A surface that sets charged groups among aromatic and aliphatic side chains poses a double problem: a partner must cover the nonpolar area while compensating any charge it strips of water. The target here, a bacterial polymerase nucleotidyl transferase domain-containing protein, presented such a surface to a 75-residue minibinder. All structures and binding effects described were computed estimates, which would need confirming by experiment.

Target sequence: MTDSKKHEVLVKKELTRILRVIRERYQPLKVILYGSTVTGQINEWSDIDLVVIKNTKRRFYDRIGEVVKLVKPRESLDVLVYTPEEYARLTKESWFVGEEVTKKGKVIYAV

Starting binder: MKQEDLDKLIETLKKIKSKKLKRLMGKFIGILIIIKDNPKMKDDVEKAVNILKDYSADELDEDLVNEAFDIIEKQ

In silico complex, binder last:
């Protein structure tokens, strides 16, 4: 097993753990996986890239901190948290969100 | 923040060739869209945008985008 294959196994295992914690402890409306983990091009330097959709009144960066505290990531994690209204706006107004998250991403959890 | 400055950043993003830089700039612009309507963030948004708005896609690098991130992340 190559080093990249060993890392791929660790990343997929970590993603499973992270999703369980988020579902149980954060209770979001939706979780979207995007980036290299969706394409299956996982190498030693790959991040887990998540967008989490949650009804919340917290300030943008406080939301991220809350998720990271719950998850206590063991691998590189990049998480962004949007409300449904923010996500709808970003899908239309941000080329990045529209293309990379909404079109190419994979919904891995939804209520 | 002026809509024309946001439009300039979006057009610059489209021209970035580096996949890593494009992702970083895309994340920055997404955050700007969310926080620009918060009056408490107005000065920080303007400062961060001013770091980036006059650079072409070929002139930007990760250090410049991270500098802009640092300004808005302090809030």
């Amino acid at each position: 097993m190559t080093d990249s294959k060993k890392h791929e196994v660790l990343v997929k295992k970590e993603l499973t753990r992270i999703l369980r914690v988020i579902r149980e402890r954060y209770q979001p409306l939706k979780v979207i996986l995007y980036g290299s983990t969706v394409t299956g091009q996982i190498n030693e330097w790959s991040d887990i890239d998540l967008v989490v959709i949650k009804n919340t009144k917290r300030r943008f960066y406080d939301r991220i901190g809350e998720v990271v505290k719950l998850v206590k990531p063991r691998e590189s994690l990049d998480v962004l948290v949007y409300t449904p209204e923010e996500y709808a706006r970003l899908t239309k107004e941000s080329w990045f969100v529209g293309e990379e998250v909404t079109k190419k991403g994979k919904v891995i959890y939804a209520v | 923040m002026k809509q024309e400055d946001l439009d300039k950043l979006i057009e610059t993003l489209k021209k970035i060739k580096s996949k890593k830089l494009k992702r970083l700039m895309g994340k920055f612009i997404g955050i700007l869209i969310i926080i620009k309507d918060n009056p408490k963030m107005k000065d920080d948004v303007e400062k961060a945008v001013n770091i980036l708005k006059d650079y072409s896609a070929d002139e930007l690098d990760e250090d410049l985008v991270n500098e802009a991130f640092d300004i808005i992340e302090k809030q």

In the starting model, the binder's second helix supplied most of the interface. Its Arg23 and Lys27 faced the target's strand residues Asp49 and Asp78, while its Ile33 and Ile34 lay against a largely helical patch around target Leu90. This design served as the first lead.

The flag on p.Gly26Leu/p.Ile34Thr was a predicted loss of affinity. In the current lead, Gly26 grazed target Phe96, and Ile34 nestled among target Phe60, Tyr82, Glu86 and Leu90. The candidate could not be placed reliably, so crowding by leucine and poorer nonpolar contact from threonine both remained possible causes.

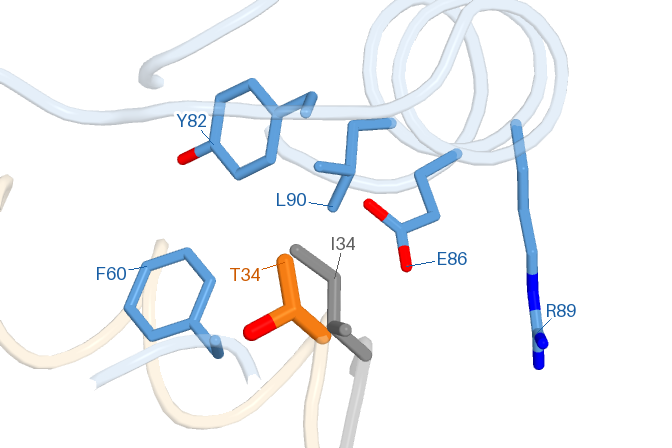
Binder p.Ile34Thr, with the old side chain gray, the new one orange, and target Phe60, Tyr82, Glu86, Arg89 and Leu90 blue. These views use one predicted model apiece and draw its polar contacts as dashes; some don't hold up in repeat predictions, and the text doesn't count them.

The modelled interaction between the target and the p.Lys27Ile/p.Ile33Tyr variant suffered. Binder Lys27 had formed salt bridges with target Asp49 and Asp78, and binder Ile33 had rested on target Leu90, Glu93 and Ser94. No dependable arrangement emerged. Isoleucine could not replace the charge, and tyrosine may have fitted poorly, but their effects were not separated.

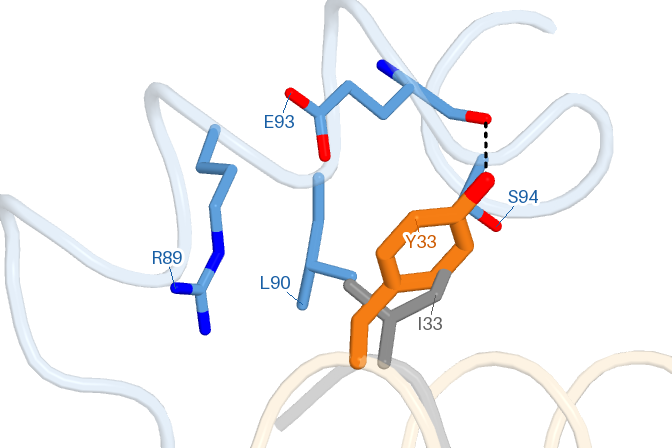
Binder p.Ile33Tyr beside target Arg89, Leu90, Glu93 and Ser94.

The pair p.Ile34Met/p.Asp37Leu was best thought of as a downgrade to predicted binding. It exchanged a branched helix residue for a flexible one and removed the loop carboxylate that had paired with target Arg89. Either could have mattered, since the candidate's position on the target was uncertain.

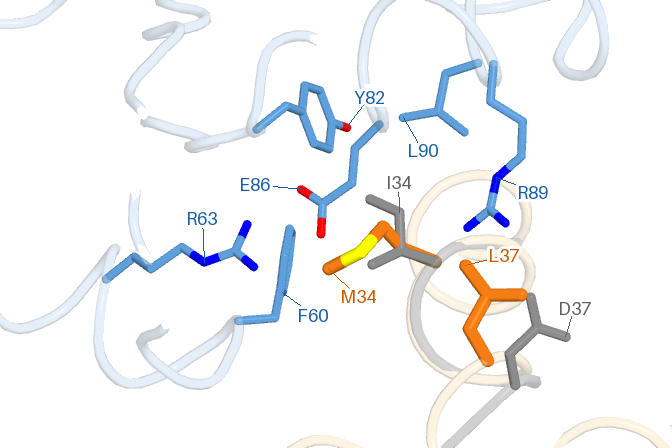
Binder p.Ile34Met/p.Asp37Leu, overlaid on the earlier design's pose, near target Phe60, Tyr82, Arg89 and Leu90.

The p.Arg23Gly/p.Ile34Ser candidate could be called a heavy loser in predicted binding. Binder Arg23 had paired with target Asp49 and leaned on target Phe96. Glycine offered neither contact and tends to loosen helices, while serine lacked isoleucine's nonpolar bulk. No convincing complex resulted, perhaps because both ends of the helix lost their hold.

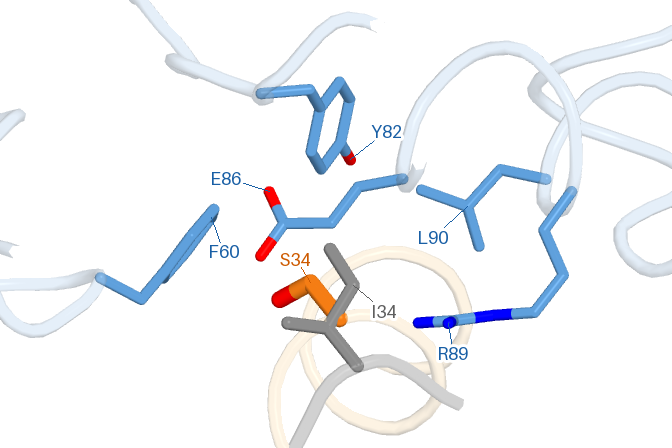
Binder p.Ile34Ser among target Phe60, Tyr82, Glu86 and Leu90.

Variant p.Ile33Gly, assessed against the target, showed a loss in computed affinity. This lone mutation deleted the side chain that had covered target Leu90, Glu93 and Ser94, and left the binding mode unresolved. Lost packing, a less stable helix, or both were plausible reasons.

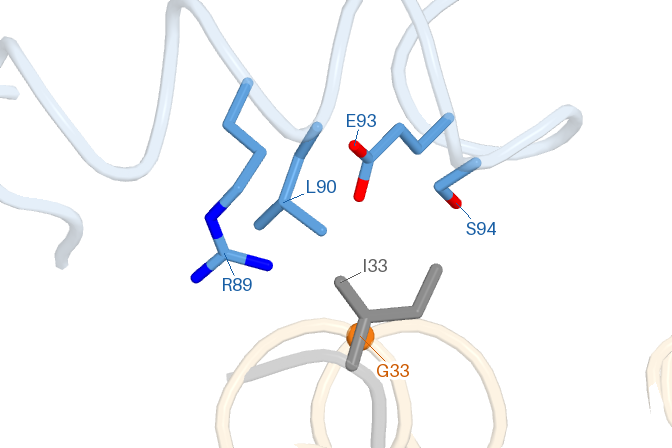
Binder p.Ile33Gly facing target Arg89, Leu90, Glu93 and Ser94.

The binder with p.Ile10Gln was a far stronger predicted hit than the current lead. In its first helix, Ile10 had scarcely reached target Glu93. Glutamine hydrogen-bonded to the backbone of target Glu93 and Trp95 and lay against Ser94, its amide apparently satisfying main-chain groups that a hydrocarbon could not. Binder Leu13 also gained target Phe96, while binder Lys22 left Trp95. This candidate became the current lead.

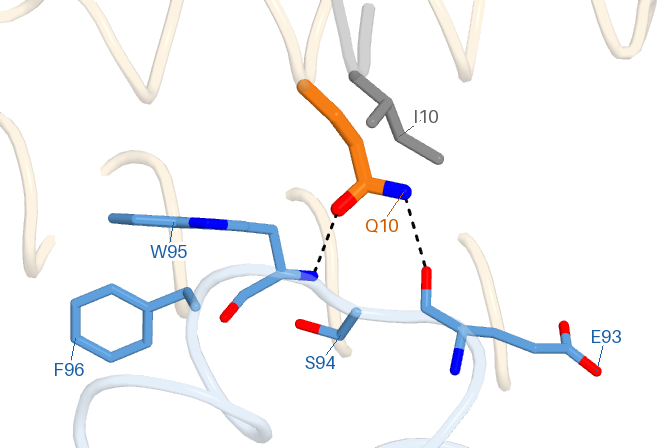
Binder p.Ile10Gln alongside target Glu93, Ser94, Trp95 and Phe96.

The flag on p.Ile33Ser was a predicted drop in affinity. Isoleucine had fitted against target Arg89, Leu90, Glu93 and Ser94, whereas serine only brushed Arg89 and Leu90. The binder shifted, and its Gln10 lost the hydrogen bond to target Trp95. New contacts elsewhere, including binder Arg23 against target Glu100, seemingly could not repay the lost packing.

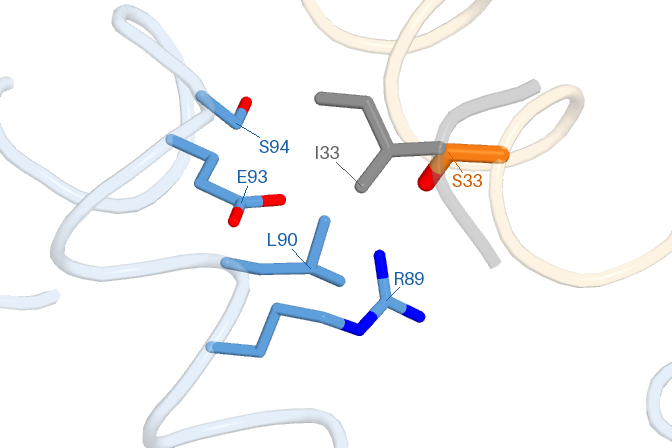
Binder p.Ile33Ser opposite target Arg89, Leu90, Glu93 and Ser94.

With p.Gln10Tyr/p.Lys19Asn, the computed interaction suffered greatly. Tyrosine kept the hydrogen bond to the backbone of target Glu93 but not that to Trp95. In the second helix, the shorter asparagine gave up lysine's hydrogen bond to target Gln41. Binder Leu13 and Lys14 also parted from target Phe96 and Trp95, respectively, suggesting a loosened first helix, although neither mutation could be blamed alone.

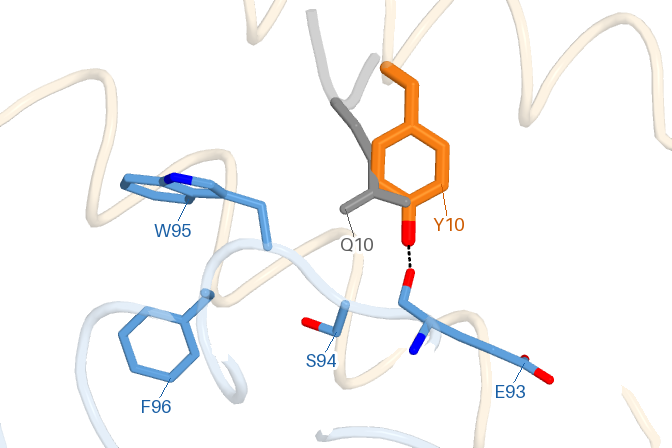
Binder p.Gln10Tyr near target Glu93, Ser94, Trp95 and Phe96.

The combination p.Lys22Met/p.Ile34Ala amounted to a downgrade in expected binding. Methionine lay against target Glu100, where lysine had met Phe96. Alanine abandoned target Tyr82, Glu86 and Leu90 and merely skimmed Arg89. A methyl group was probably too small for that patch, though the other mutation may have contributed.

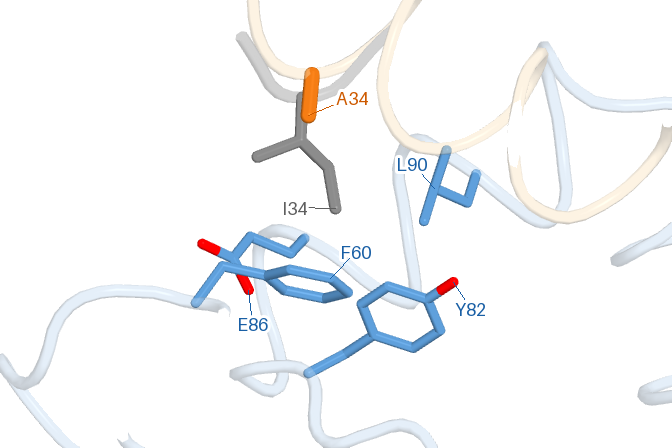
Binder p.Ile34Ala with target Phe60, Tyr82, Glu86 and Leu90.

One could call p.Arg23Lys/p.Ile33Trp a loser for modelled binding, by a wide margin. Lysine preserved the salt bridges to target Asp47 and Asp49 but lost Phe96, and tryptophan retained target Leu90, Glu93 and Ser94 but lost Arg89. Binder Gln10 also lost its bond to target Glu93, hinting that the bulky indole disturbed the neighbouring helix's fit.

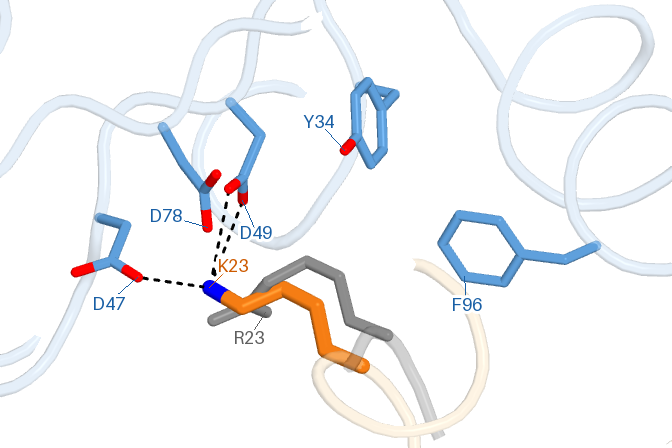
Binder p.Arg23Lys near target Asp47, Asp49, Asp78 and Phe96.

Variant p.Arg23Lys/p.Glu73Ser registered a gain in computed affinity. Here binder Lys23 kept arginine's contacts with target Asp47, Asp49 and Phe96 and added a salt bridge to Asp78. In the binder's terminal loop, Ser73 touched target Tyr61 as glutamate had. A compact ammonium group may have suited the clustered carboxylates, and shedding a negative charge may also have helped. Both mutations joined Gln10 in the current lead.

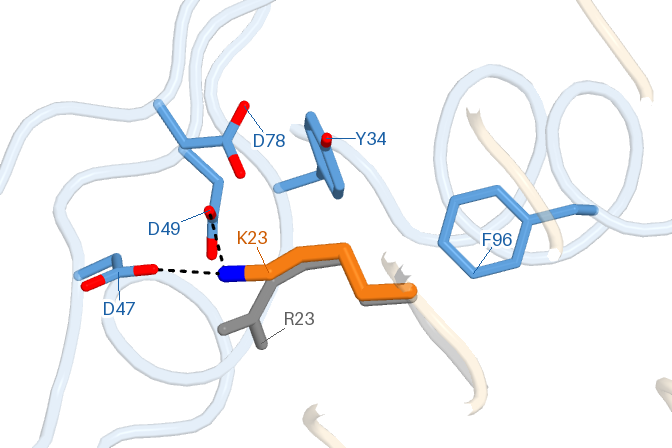
Binder p.Arg23Lys with target Tyr34, Asp47, Asp49, Asp78 and Phe96.

The binder with p.Lys23His was a weaker predicted hit than the current lead. Histidine still touched target Phe96, but the salt bridges to Asp47, Asp49 and Asp78 vanished. Because histidine is shorter and mostly uncharged at neutral pH, the result suggested that this position needed a positive charge within reach of the aspartates.

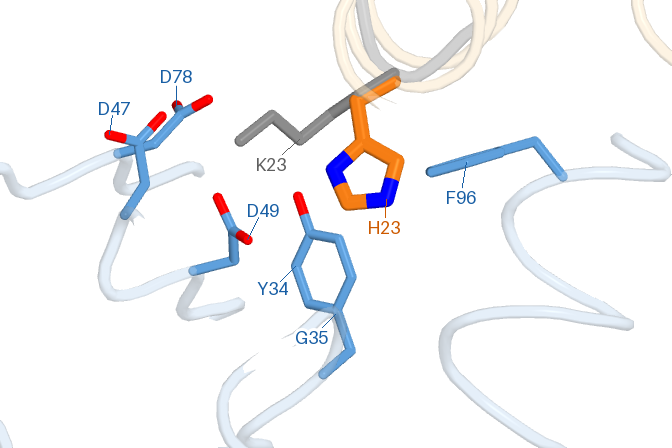
Binder p.Lys23His facing target Asp47, Asp49, Asp78 and Phe96.

The flag on p.Ile33Trp/p.Gln75Tyr was a large predicted loss of affinity. Tryptophan again forfeited contact with target Arg89. The binder's last residue traded a backbone hydrogen bond to target Arg59 for one to the main chain of Tyr61. These modest contact changes did not explain so large a loss, although a second poor result with tryptophan cast suspicion on its bulk.

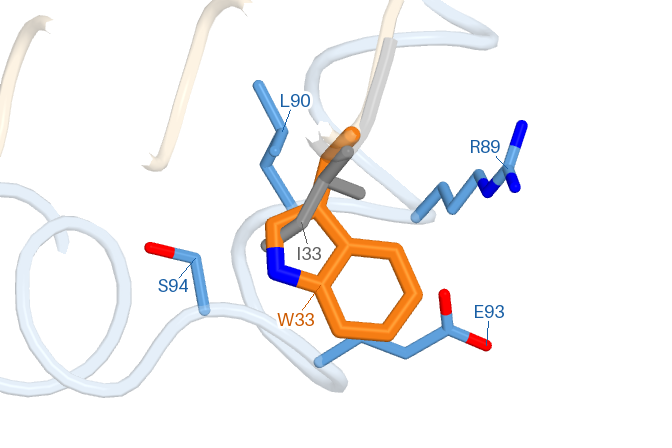
Binder p.Ile33Trp beside target Arg89, Leu90, Glu93 and Ser94.

The modelled interaction between the target and the p.Lys36Glu variant was essentially unaffected. At the end of the binder's second helix, lysine had paired with target Glu93. Glutamate paired with target Arg89 instead, but sat near the like charge of Glu93. With opposite charges side by side, attraction and repulsion probably balanced similarly for either residue. The current lead kept lysine.

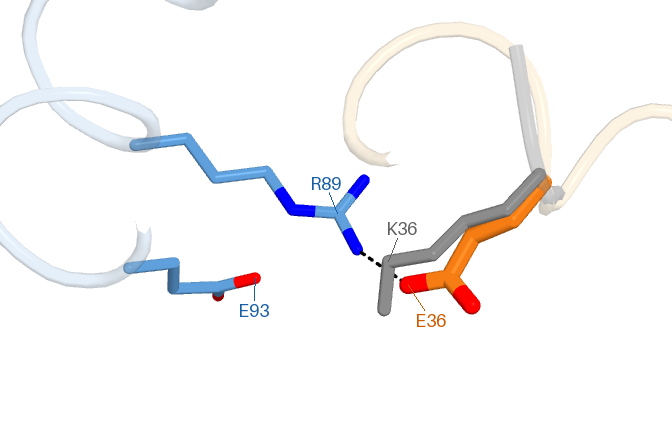
Binder p.Lys36Glu with target Arg89 and Glu93.

The pair p.Lys14Gln/p.Gly26Ala could be thought of as roughly neutral for predicted binding. Glutamine lay on target Trp95 as lysine had, suggesting that this first-helix contact needed no charge. Alanine met target Phe96 more fully than glycine, but binder Leu13 lost that ring and binder Lys23 lost its bridge to target Asp78. Gains and losses may have cancelled, and neither mutation was kept.

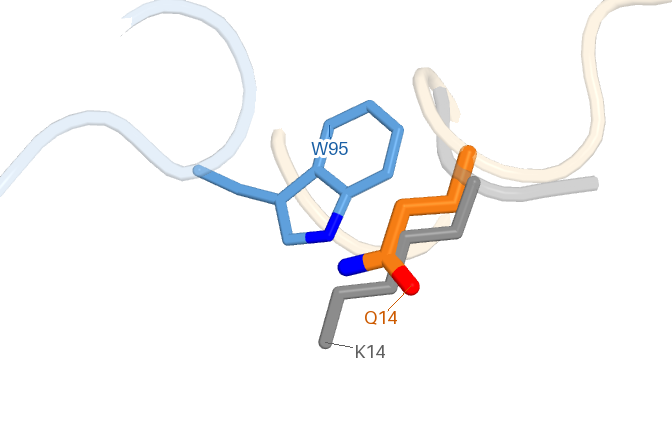
Binder p.Lys14Gln against target Trp95.

The p.Lys27Arg/p.Phe69Leu candidate could be called a winner in predicted binding. Arginine maintained the salt bridge to target Asp78 and the contact with Leu80, while also lying against Phe60 and Tyr61 and hydrogen-bonding to Tyr61. Its broad guanidinium seemed suited to this border between acidic and aromatic residues. In the fourth helix, leucine hardly reached target Tyr61, on which phenylalanine had rested. The contacts pointed to arginine, but the mutations were tested only together, and both entered the current lead.

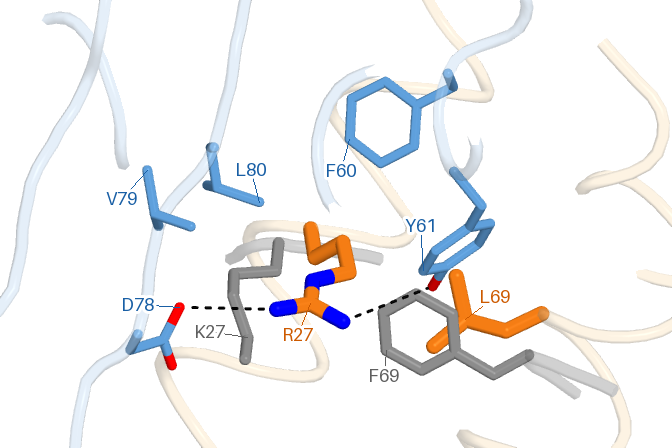
Binder p.Lys27Arg/p.Phe69Leu among target Phe60, Tyr61, Asp78 and Leu80.

Variant p.Ile33Val/p.Lys36Gly showed little change in computed affinity. Valine preserved the backbone hydrogen bond to target Arg89 and the packing against Arg89, Leu90 and Glu93, losing only Ser94. Glycine removed both an attraction to target Glu93 and a repulsion from Arg89, and binder Asp37 lost its salt bridge. A smaller branched residue apparently sufficed in this combination, but the current lead stood.

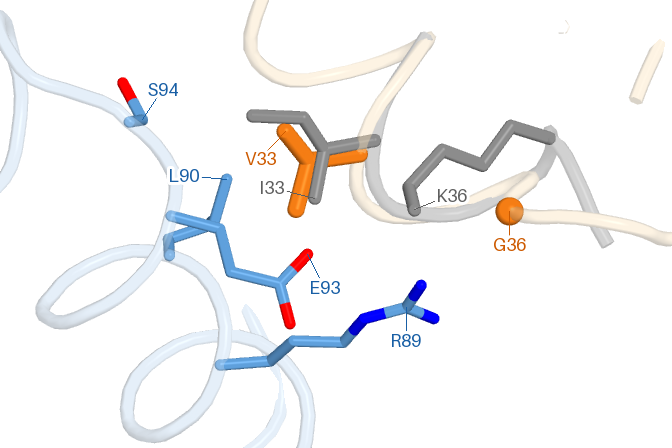
Binder p.Ile33Val/p.Lys36Gly beside target Arg89, Leu90, Glu93 and Ser94.

The best design overall carried p.Ile10Gln/p.Arg23Lys/p.Lys27Arg/p.Phe69Leu/p.Glu73Ser. It ranked far above the start in predicted binding, with a confidently modelled interface.

Final binder: MKQEDLDKLQETLKKIKSKKLKKLMGRFIGILIIIKDNPKMKDDVEKAVNILKDYSADELDEDLVNEALDIISKQ

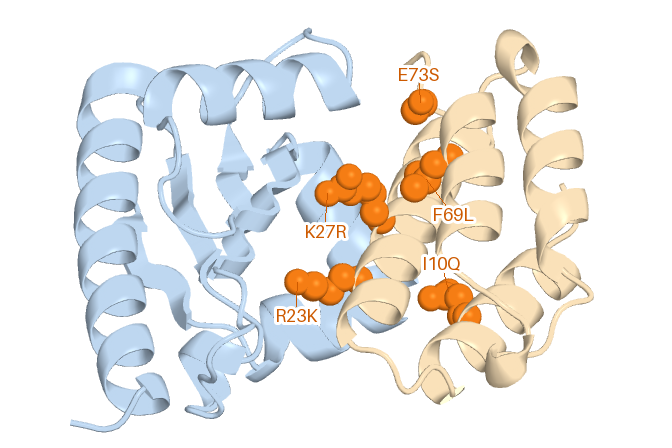
The whole final complex, with the target pale blue, the binder pale orange, and side chains that differ from the start as orange spheres.

Taken together, the predictions favored glutamine at binder position 10, bonding to the backbone of target Glu93 and Trp95, with binder Leu13 covering the rings of target Trp95 and Phe96. Opposite the target's Asp47, Asp49 and Asp78 they favored long cationic side chains: lysine at binder position 23 and arginine at 27, where it also reached target Phe60 and Tyr61, although each arrived with a companion mutation. Around target Leu90 they favored branched aliphatic residues, namely isoleucine or perhaps valine at binder position 33 and isoleucine at 34, with binder Asp37 nearby to meet target Arg89.

Binder positions 14 and 36 appeared tolerant. The predictions disfavored histidine at binder position 23 and glycine or serine at 33. On the less direct evidence of paired mutations, they also argued against aromatic rings at 10 or 33, removal of the positive charge at 27, and smaller, polar or more flexible replacements at 34.